Mutating a minibinder against a Shewanella GreA/GreB family elongation factor

The target was a GreA/GreB family elongation factor from Shewanella.

Target sequence: MLLDKAAIFAVISDQLRLLTQVAIAAANQAHETATHSETVARSKYETFGLEAAYLAHGQAQRVADCKAAEGMFDALKIRDFTENDAIDYGAVVIVCDCEERAQLLLIGPAAGGVRVKLPLSVAELPQELDELMVITPSSPLGSALMGRYQDDEVVIHICGEPKQYVVLWIG

Starting binder sequence: SDGMTDEELLALFTRLVEQIRAKRGGKVTPAFQFYYALIREAQEFIASGSDDEEERERLRRRMRVLISWISKQVQ

Modelled complex:
Amino acid sequence: MLLDKAAIFAVISDQLRLLTQVAIAAANQAHETATHSETVARSKYETFGLEAAYLAHGQAQRVADCKAAEGMFDALKIRDFTENDAIDYGAVVIVCDCEERAQLLLIGPAAGGVRVKLPLSVAELPQELDELMVITPSSPLGSALMGRYQDDEVVIHICGEPKQYVVLWIG
Amino acid sequence: SDGMTDEELLALFTRLVEQIRAKRGGKVTPAFQFYYALIREAQEFIASGSDDEEERERLRRRMRVLISWISKQVQ
């Protein structure tokens, strides 16, 4: 199988920049609401401004988190992995569960849960494996995959139930 | 499976893939495409008469892992 990893990372970076722009827009809206509400809140609605200020603070933190994720991905060295390499940051991994459902994953330093659709031009993959999800070692599956090799079996627990996977491919 | 010939191991793997596919209602998911690709690779290797022991052992190892994995799911 052939991967254009530079293109894959570019698709991920573009998505992260979009998420940052969305977070910035939300933060700007929350800030405008908090500023306006503080002026009004001197009377009956004093708690209104506090809630809006709290929301504005939360949105500012989200902007910082999104920008940090962009930076961590931009700094990650793009390299190819082979069947002889242990899974590490930047690896593209295909796993299969007990019901023969395959997932296309990238082990990232941040942005766990981000999903991107890959055009056929960036990867020679089965047609139904055109969505890539970023996972991190902070998740059960990401933690279980770190340091593993192609053909390894891993077991994680979700809501007390074991889930088993086999590593089909690393790239 | 260590005592099996390449042909015997491939036949076992092929049979198990067909069994689990039937159990899943005949669906050909992306996982099955990987199974079929491995079957094709092994068929081509055997047919070629190659003496590349490293490639032979790679293919046998992959089949053994997936035989073990699929066998758990068929039972």

All structures and binding effects described here came from computation rather than experiment.

Candidate 1. I20L and R24Y changed the binder's first helix, where Ile20 rested against target Glu100, and Arg24 formed a salt bridge with that glutamate and a hydrogen bond to the target's Cys98 backbone. Compared with the starting design, the pair was predicted to enhance affinity. Leu20 still met Glu100, while Tyr24 lay against target Glu99 and Glu100 and hydrogen-bonded to the Glu99 backbone. Glu100 also gained hydrogen bonds from binder Tyr35 and Trp69 but lost contact with binder Ala31 and Phe32. This rearrangement may have outweighed the lost salt bridge, and both mutations were kept.

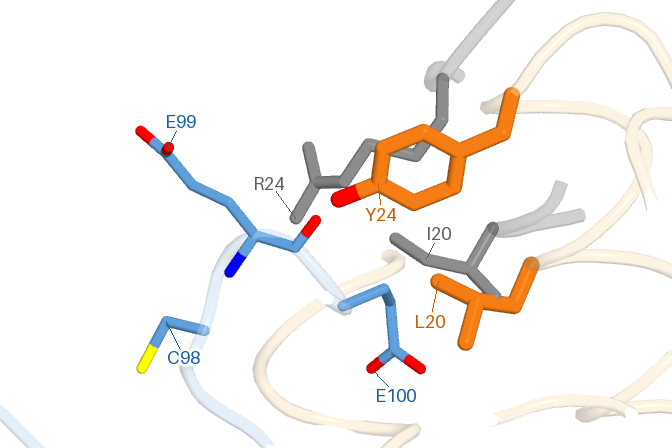
R24Y and I20L beside target Cys98, Glu99 and Glu100, with old side chains gray, new ones orange and target residues blue. In every panel, a dashed line is a polar contact in that particular model; the text follows the consensus of the predictions, so the two can differ.

Candidate 2. L66K and W69N altered the third helix, where Leu66 grazed target Val166 and Leu168. Trp69 had covered target Asp97, Cys98, Glu153, Gln164, Tyr165 and Val166, besides bonding to Glu100. Predicted engagement of the target waned sharply relative to the best design so far. The variant could not be placed reliably. Asparagine probably could not replace the broad indole ring, although the lysine may also have hurt.

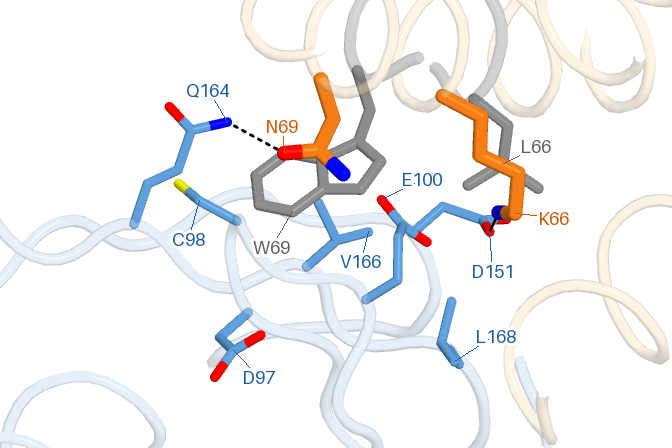
W69N and L66K with target Asp97, Cys98, Gln164, Val166 and Leu168.

Candidate 3. A31I enlarged a second-helix alanine that lightly touched target Cys96, Glu100, Ala102 and Leu168, while Q73E replaced a third-helix glutamine lying against target Cys98. The pair was predicted to leave the binder holding the target far less tightly. No dependable bound structure emerged. A branched isoleucine may have crowded the interface, or the added negative charge may have suited this acidic region poorly.

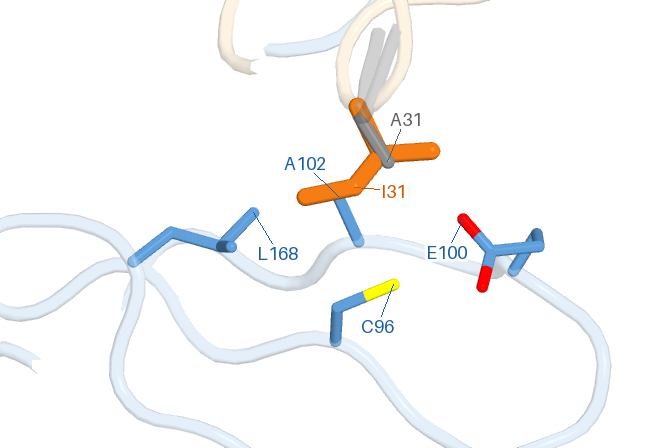
A31I laid onto the earlier design's pose, near target Cys96, Glu100, Ala102 and Leu168.

Candidate 4. V65M and L66G changed neighbors in the third helix: Val65 contacted target Asp151, and Leu66 brushed target Val166 and Leu168. Compared with the best design so far, they were predicted to reduce affinity greatly. The new contacts were uncertain. Glycine tends to destabilize helices, which offered one explanation, but its effect was not separated from that of methionine.

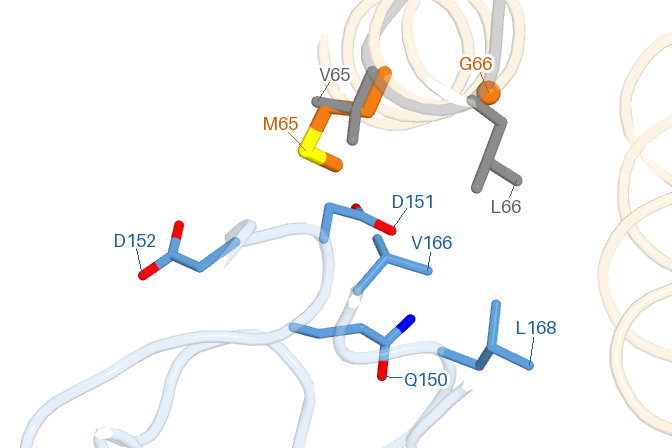
V65M and L66G superimposed on the earlier design's pose, near target Asp151, Val166 and Leu168.

Candidate 5. Y24H replaced the tyrosine lying along target Glu99 and Glu100, and A31M lengthened the small side chain near target Cys96 and Leu168. Modelled engagement by this variant waned. Its position on the target was unresolved, so weaker packing by histidine and crowding by methionine both remained possible.

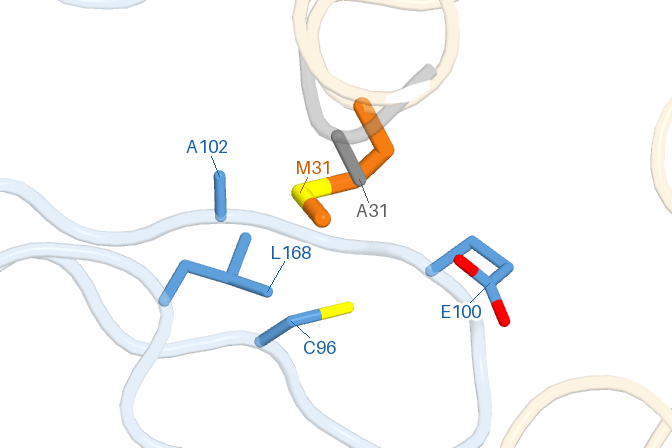
A31M among target Cys96, Glu100, Ala102 and Leu168.

Candidate 6. F32Q replaced a second-helix phenylalanine that had no lasting target contact, while V65A and Q73N shortened residues touching target Asp151 and Cys98, respectively. Together they were expected to make the binder bind more tightly. Binder Gln32 and the loop residue Thr29 gained hydrogen bonds to target Glu100, while binder Tyr35 and Trp69 lost theirs, and Tyr35 now leaned on target Leu168. Asn73 kept the Cys98 contact, whereas Ala65 only skimmed the target. An amide is a good hydrogen-bond donor for a carboxylate, so Gln32 plausibly helped, though it was not tested alone. All three mutations were carried forward.

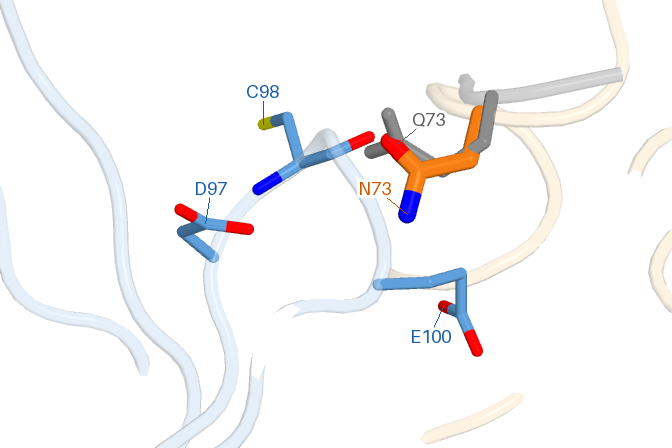
Q73N beside target Asp97, Cys98 and Glu100.

Candidate 7. Y24H, Y35W and R58V placed one mutation in each helix. Tyr24 had contacted target Glu99 and Glu100, Tyr35 had met target Leu168, and Arg58 had formed a salt bridge with target Glu83. Against the best design so far, the set was predicted to reduce affinity severely. His24 hydrogen-bonded to Glu100 but left Glu99, Trp35 still met Leu168, and Val58 hardly reached Glu83. Binder Glu41 now sat close to Glu83, suggesting that an attraction had been exchanged for a repulsion.

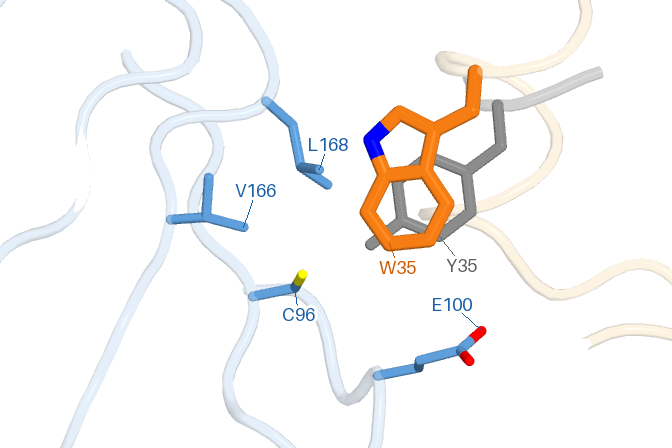
Y35W with target Cys96, Glu100, Val166 and Leu168.

Candidate 8. E44A removed a second-helix glutamate with no persistent target contact, and L66H replaced a leucine that only grazed target Asp151 and Val166. Computed engagement of the target intensified. His66 settled against Asp151 and hydrogen-bonded to it, while Ala44 made no regular contact. A polar ring probably suited the aspartate better than a hydrocarbon did, although removing a negative charge may also have helped. Both mutations were retained.

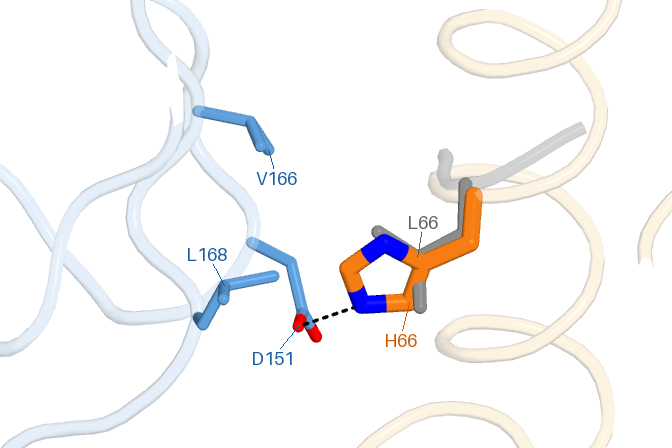
L66H near target Asp151, Val166 and Leu168.

Candidate 9. F34T and W69E replaced two aromatic residues. Phe34, in the second helix, lay on target Met1, Ile94, Pro126, Leu168 and Trp169, and Trp69 spanned the target surface around Cys98 and Val166. The prediction was that the binder would hold on much less tightly, and no trustworthy placement was found. Threonine probably covered the hydrophobic patch poorly, and glutamate may have been repelled by target Asp97 and Glu153.

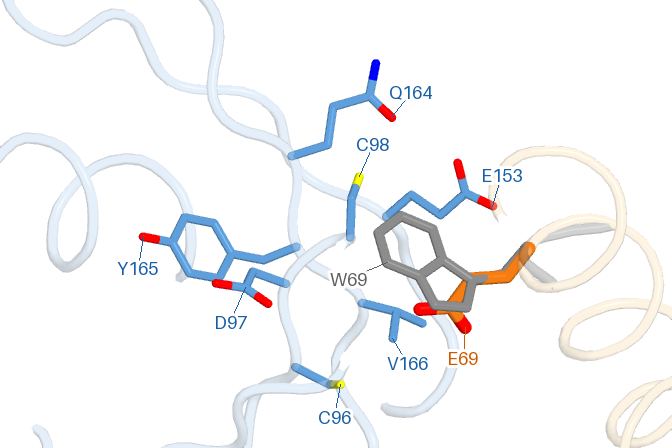
W69E laid onto the earlier design's pose, with target Asp97, Cys98, Glu153 and Val166.

Candidate 10. L20Y changed the leucine touching target Glu100, and P30V changed a second-helix proline resting on target Pro126, Glu128 and Leu129. Relative to the best design so far, they were predicted to reduce affinity. Both new residues kept those contacts, and Val30 also reached target Ala102. However, binder Tyr24 lost target Glu99, and binder Gln32 lost its hydrogen bond to Glu100. These indirect losses may have cost more than the added packing returned.

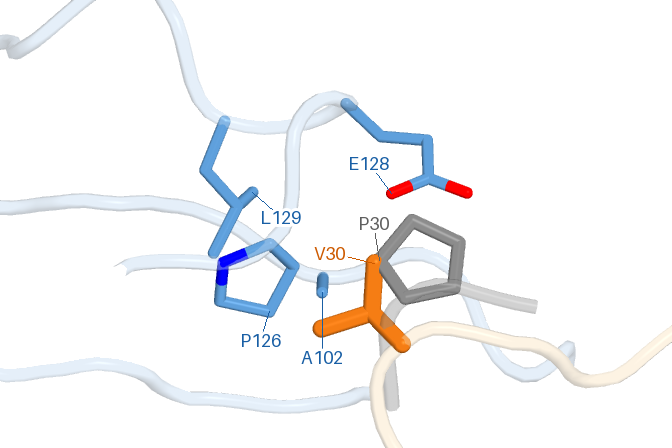
P30V against target Ala102, Pro126, Glu128 and Leu129.

Candidate 11. Y24F removed the hydroxyl from the tyrosine beside target Glu99 and Glu100, and F34A removed the ring from the patch around target Ile94 and Trp169. Predicted engagement fell steeply, and the complex could not be modelled with confidence. Loss of hydrophobic burial at position 34 seemed the likelier cause, in keeping with candidate 9, although neither candidate isolated it.

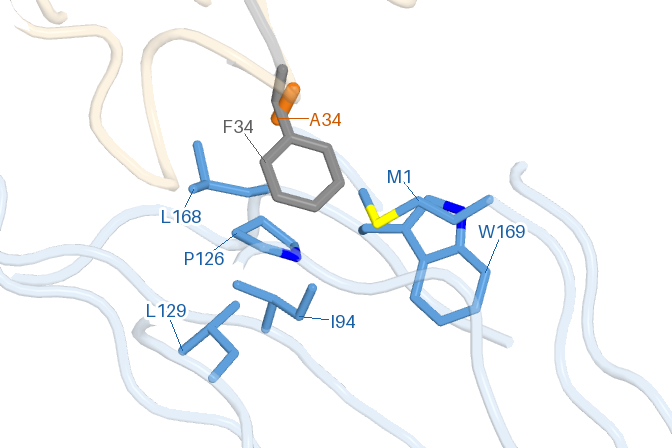
F34A with target Met1, Ile94, Pro126, Leu168 and Trp169.

Candidate 12. Y24H, at the contact with target Glu99 and Glu100, was paired with A31F, at the alanine that now rested on target Cys96. These mutations were expected to leave the binder less tightly bound. His24 hydrogen-bonded to Glu100 but gave up Glu99. Phe31 touched target Cys96, Glu100 and Leu168, while binder Thr29 lost its hydrogen bond to Glu100. The bulky ring may have disturbed that polar arrangement, or histidine may have been a poor substitute for tyrosine.

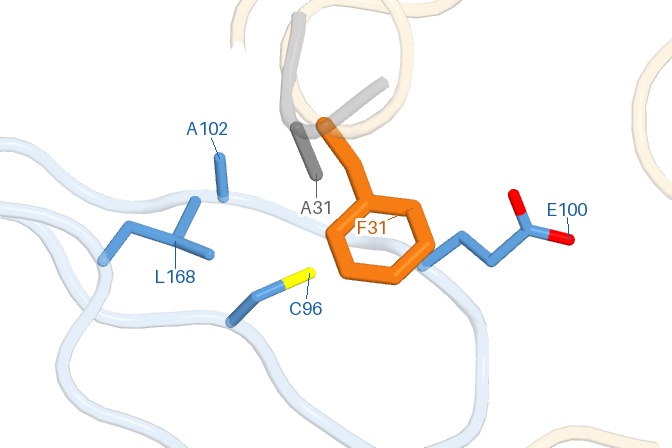
A31F among target Cys96, Glu100, Ala102 and Leu168.

Candidate 13. Q32N shortened the glutamine bonded to target Glu100, and Q33V replaced its second-helix neighbor, which touched target Pro126. Compared with the best design so far, the pair was predicted to reduce affinity greatly. Val33 still met Pro126, but Asn32 had no stable contact, and binder Thr29 also lost its bond to Glu100. Asparagine, one methylene shorter than glutamine, probably could not reach the carboxylate.

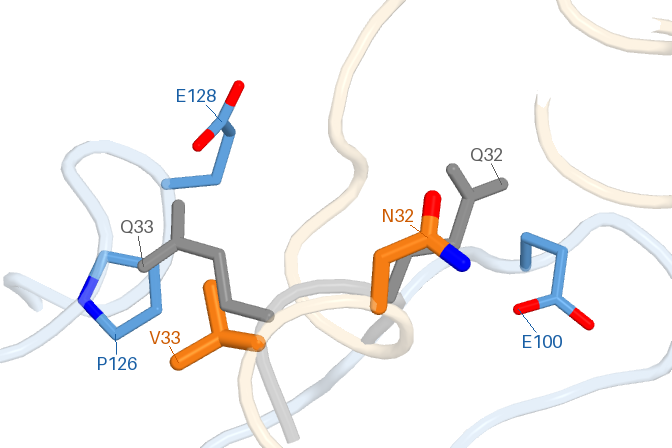
Q33V and Q32N near target Glu100, Pro126 and Glu128.

Candidate 14. P30R replaced the proline on the target loop bearing Pro126, Glu128 and Leu129, and W69Y put a smaller aromatic residue at the contact with target Cys98, Val166 and their neighbors. Computed engagement weakened drastically, with no reliable binding geometry. Tyrosine may have been too small for the tryptophan site, or arginine may have fitted the loop poorly despite the nearby glutamate.

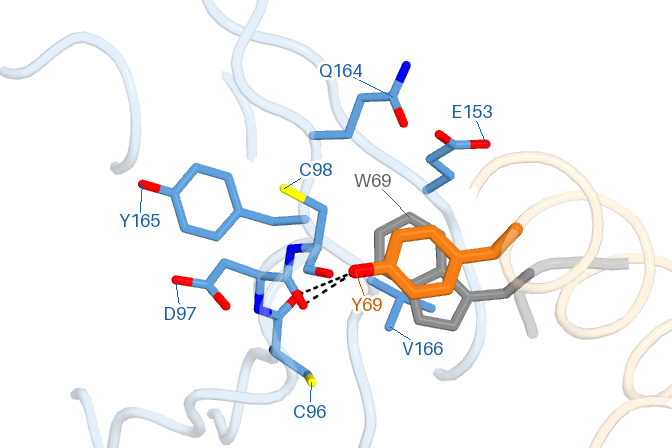
W69Y with target Asp97, Cys98, Glu153, Gln164, Tyr165 and Val166.

Candidate 15. R61L removed a third-helix arginine that scarcely touched target Glu83, and W69H again changed the tryptophan over target Cys98 and Val166. The binder was predicted to bind far less tightly, and its contacts could not be established. The result fitted a need for the full indole at position 69, though the lost positive charge may have contributed.

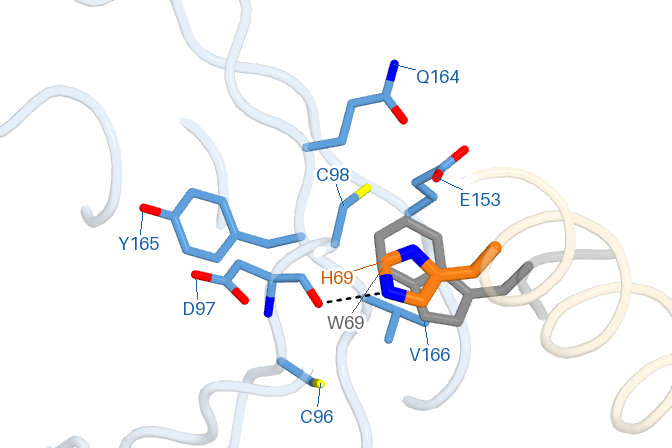
W69H beside target Asp97, Cys98, Glu153 and Val166.

Candidate 16. E55N and M63L changed third-helix residues that had no consistent contact with the target. Compared with the best design so far, they were predicted to enhance affinity. Neither Asn55 nor Leu63 gained a partner, so the contacts did not explain the result. Reduced negative charge or better internal packing were possibilities only. Both mutations were kept.

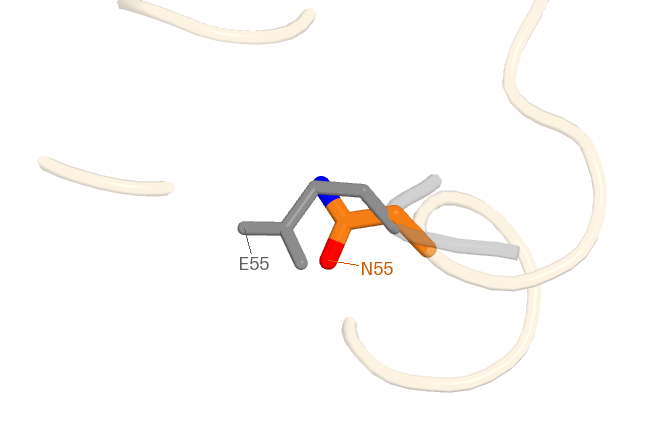
E55N, with no target residue near enough to be drawn.

Candidate 17. Y24A removed the ring lying on target Glu99 and Glu100, and R58Q neutralized the arginine paired with target Glu83. Predicted engagement of the target waned. Ala24 made no lasting contact, binder Leu20 lost touch with Glu100, and Gln58 only brushed target Glu83 and Asn84. The lost packing, the lost salt bridge or both probably accounted for the decline.

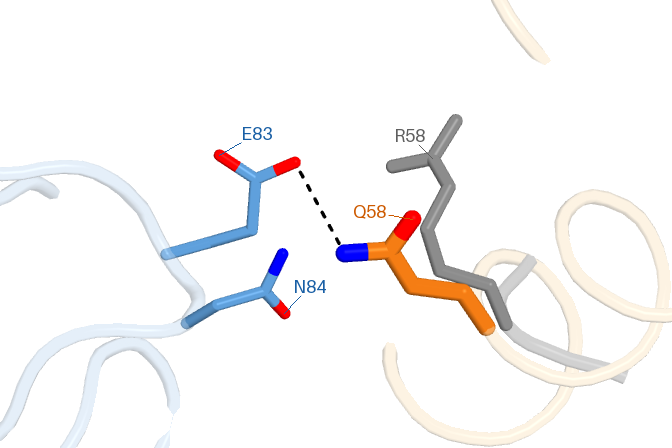
R58Q near target Glu83 and Asn84.

The best design overall was candidate 16, which carried I20L, R24Y, F32Q, E44A, E55N, M63L, V65A, L66H and Q73N. It was predicted to bind far better than the starting design, and its interface was modelled with confidence.

Final binder sequence: SDGMTDEELLALFTRLVEQLRAKYGGKVTPAQQFYYALIREAQAFIASGSDDEENRERLRRRLRAHISWISKNVQ

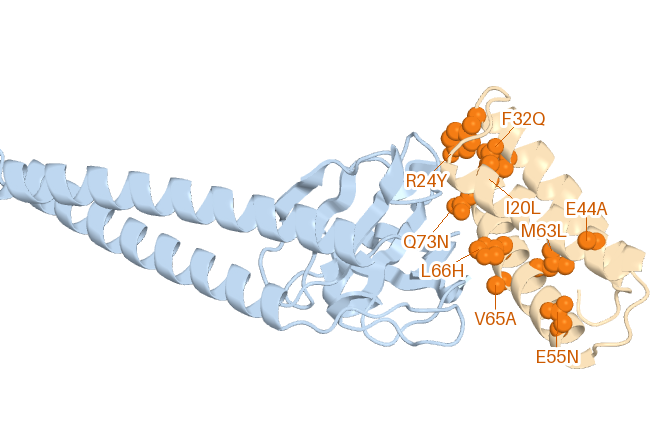
The final complex, with the target pale blue, the binder pale orange and side chains that differ from the start as orange spheres.

The predictions favored a binder with two aromatic anchors: Phe34 on the hydrophobic patch around target Ile94, Leu168 and Trp169, and Trp69 across the surface around target Cys98 and Val166. Around these, they favored hydrogen-bond donors and positive side chains facing the target's acids. Binder Thr29 and Gln32 met target Glu100, binder Arg62 and His66 met target Asp151, and binder Arg58 and Lys72 paired with target Glu83 and Glu153, respectively. The binder's Leu20, Tyr24, Pro30 and small Ala31 supplied further packing.

The predictions disfavored candidates that shrank either anchor, enlarged Ala31, shortened Gln32, replaced Tyr24, Pro30 or Arg58, or put glycine or extra glutamate on the third helix's binding face. Because every candidate combined mutations, each of these preferences remained an inference rather than the isolated effect of one residue.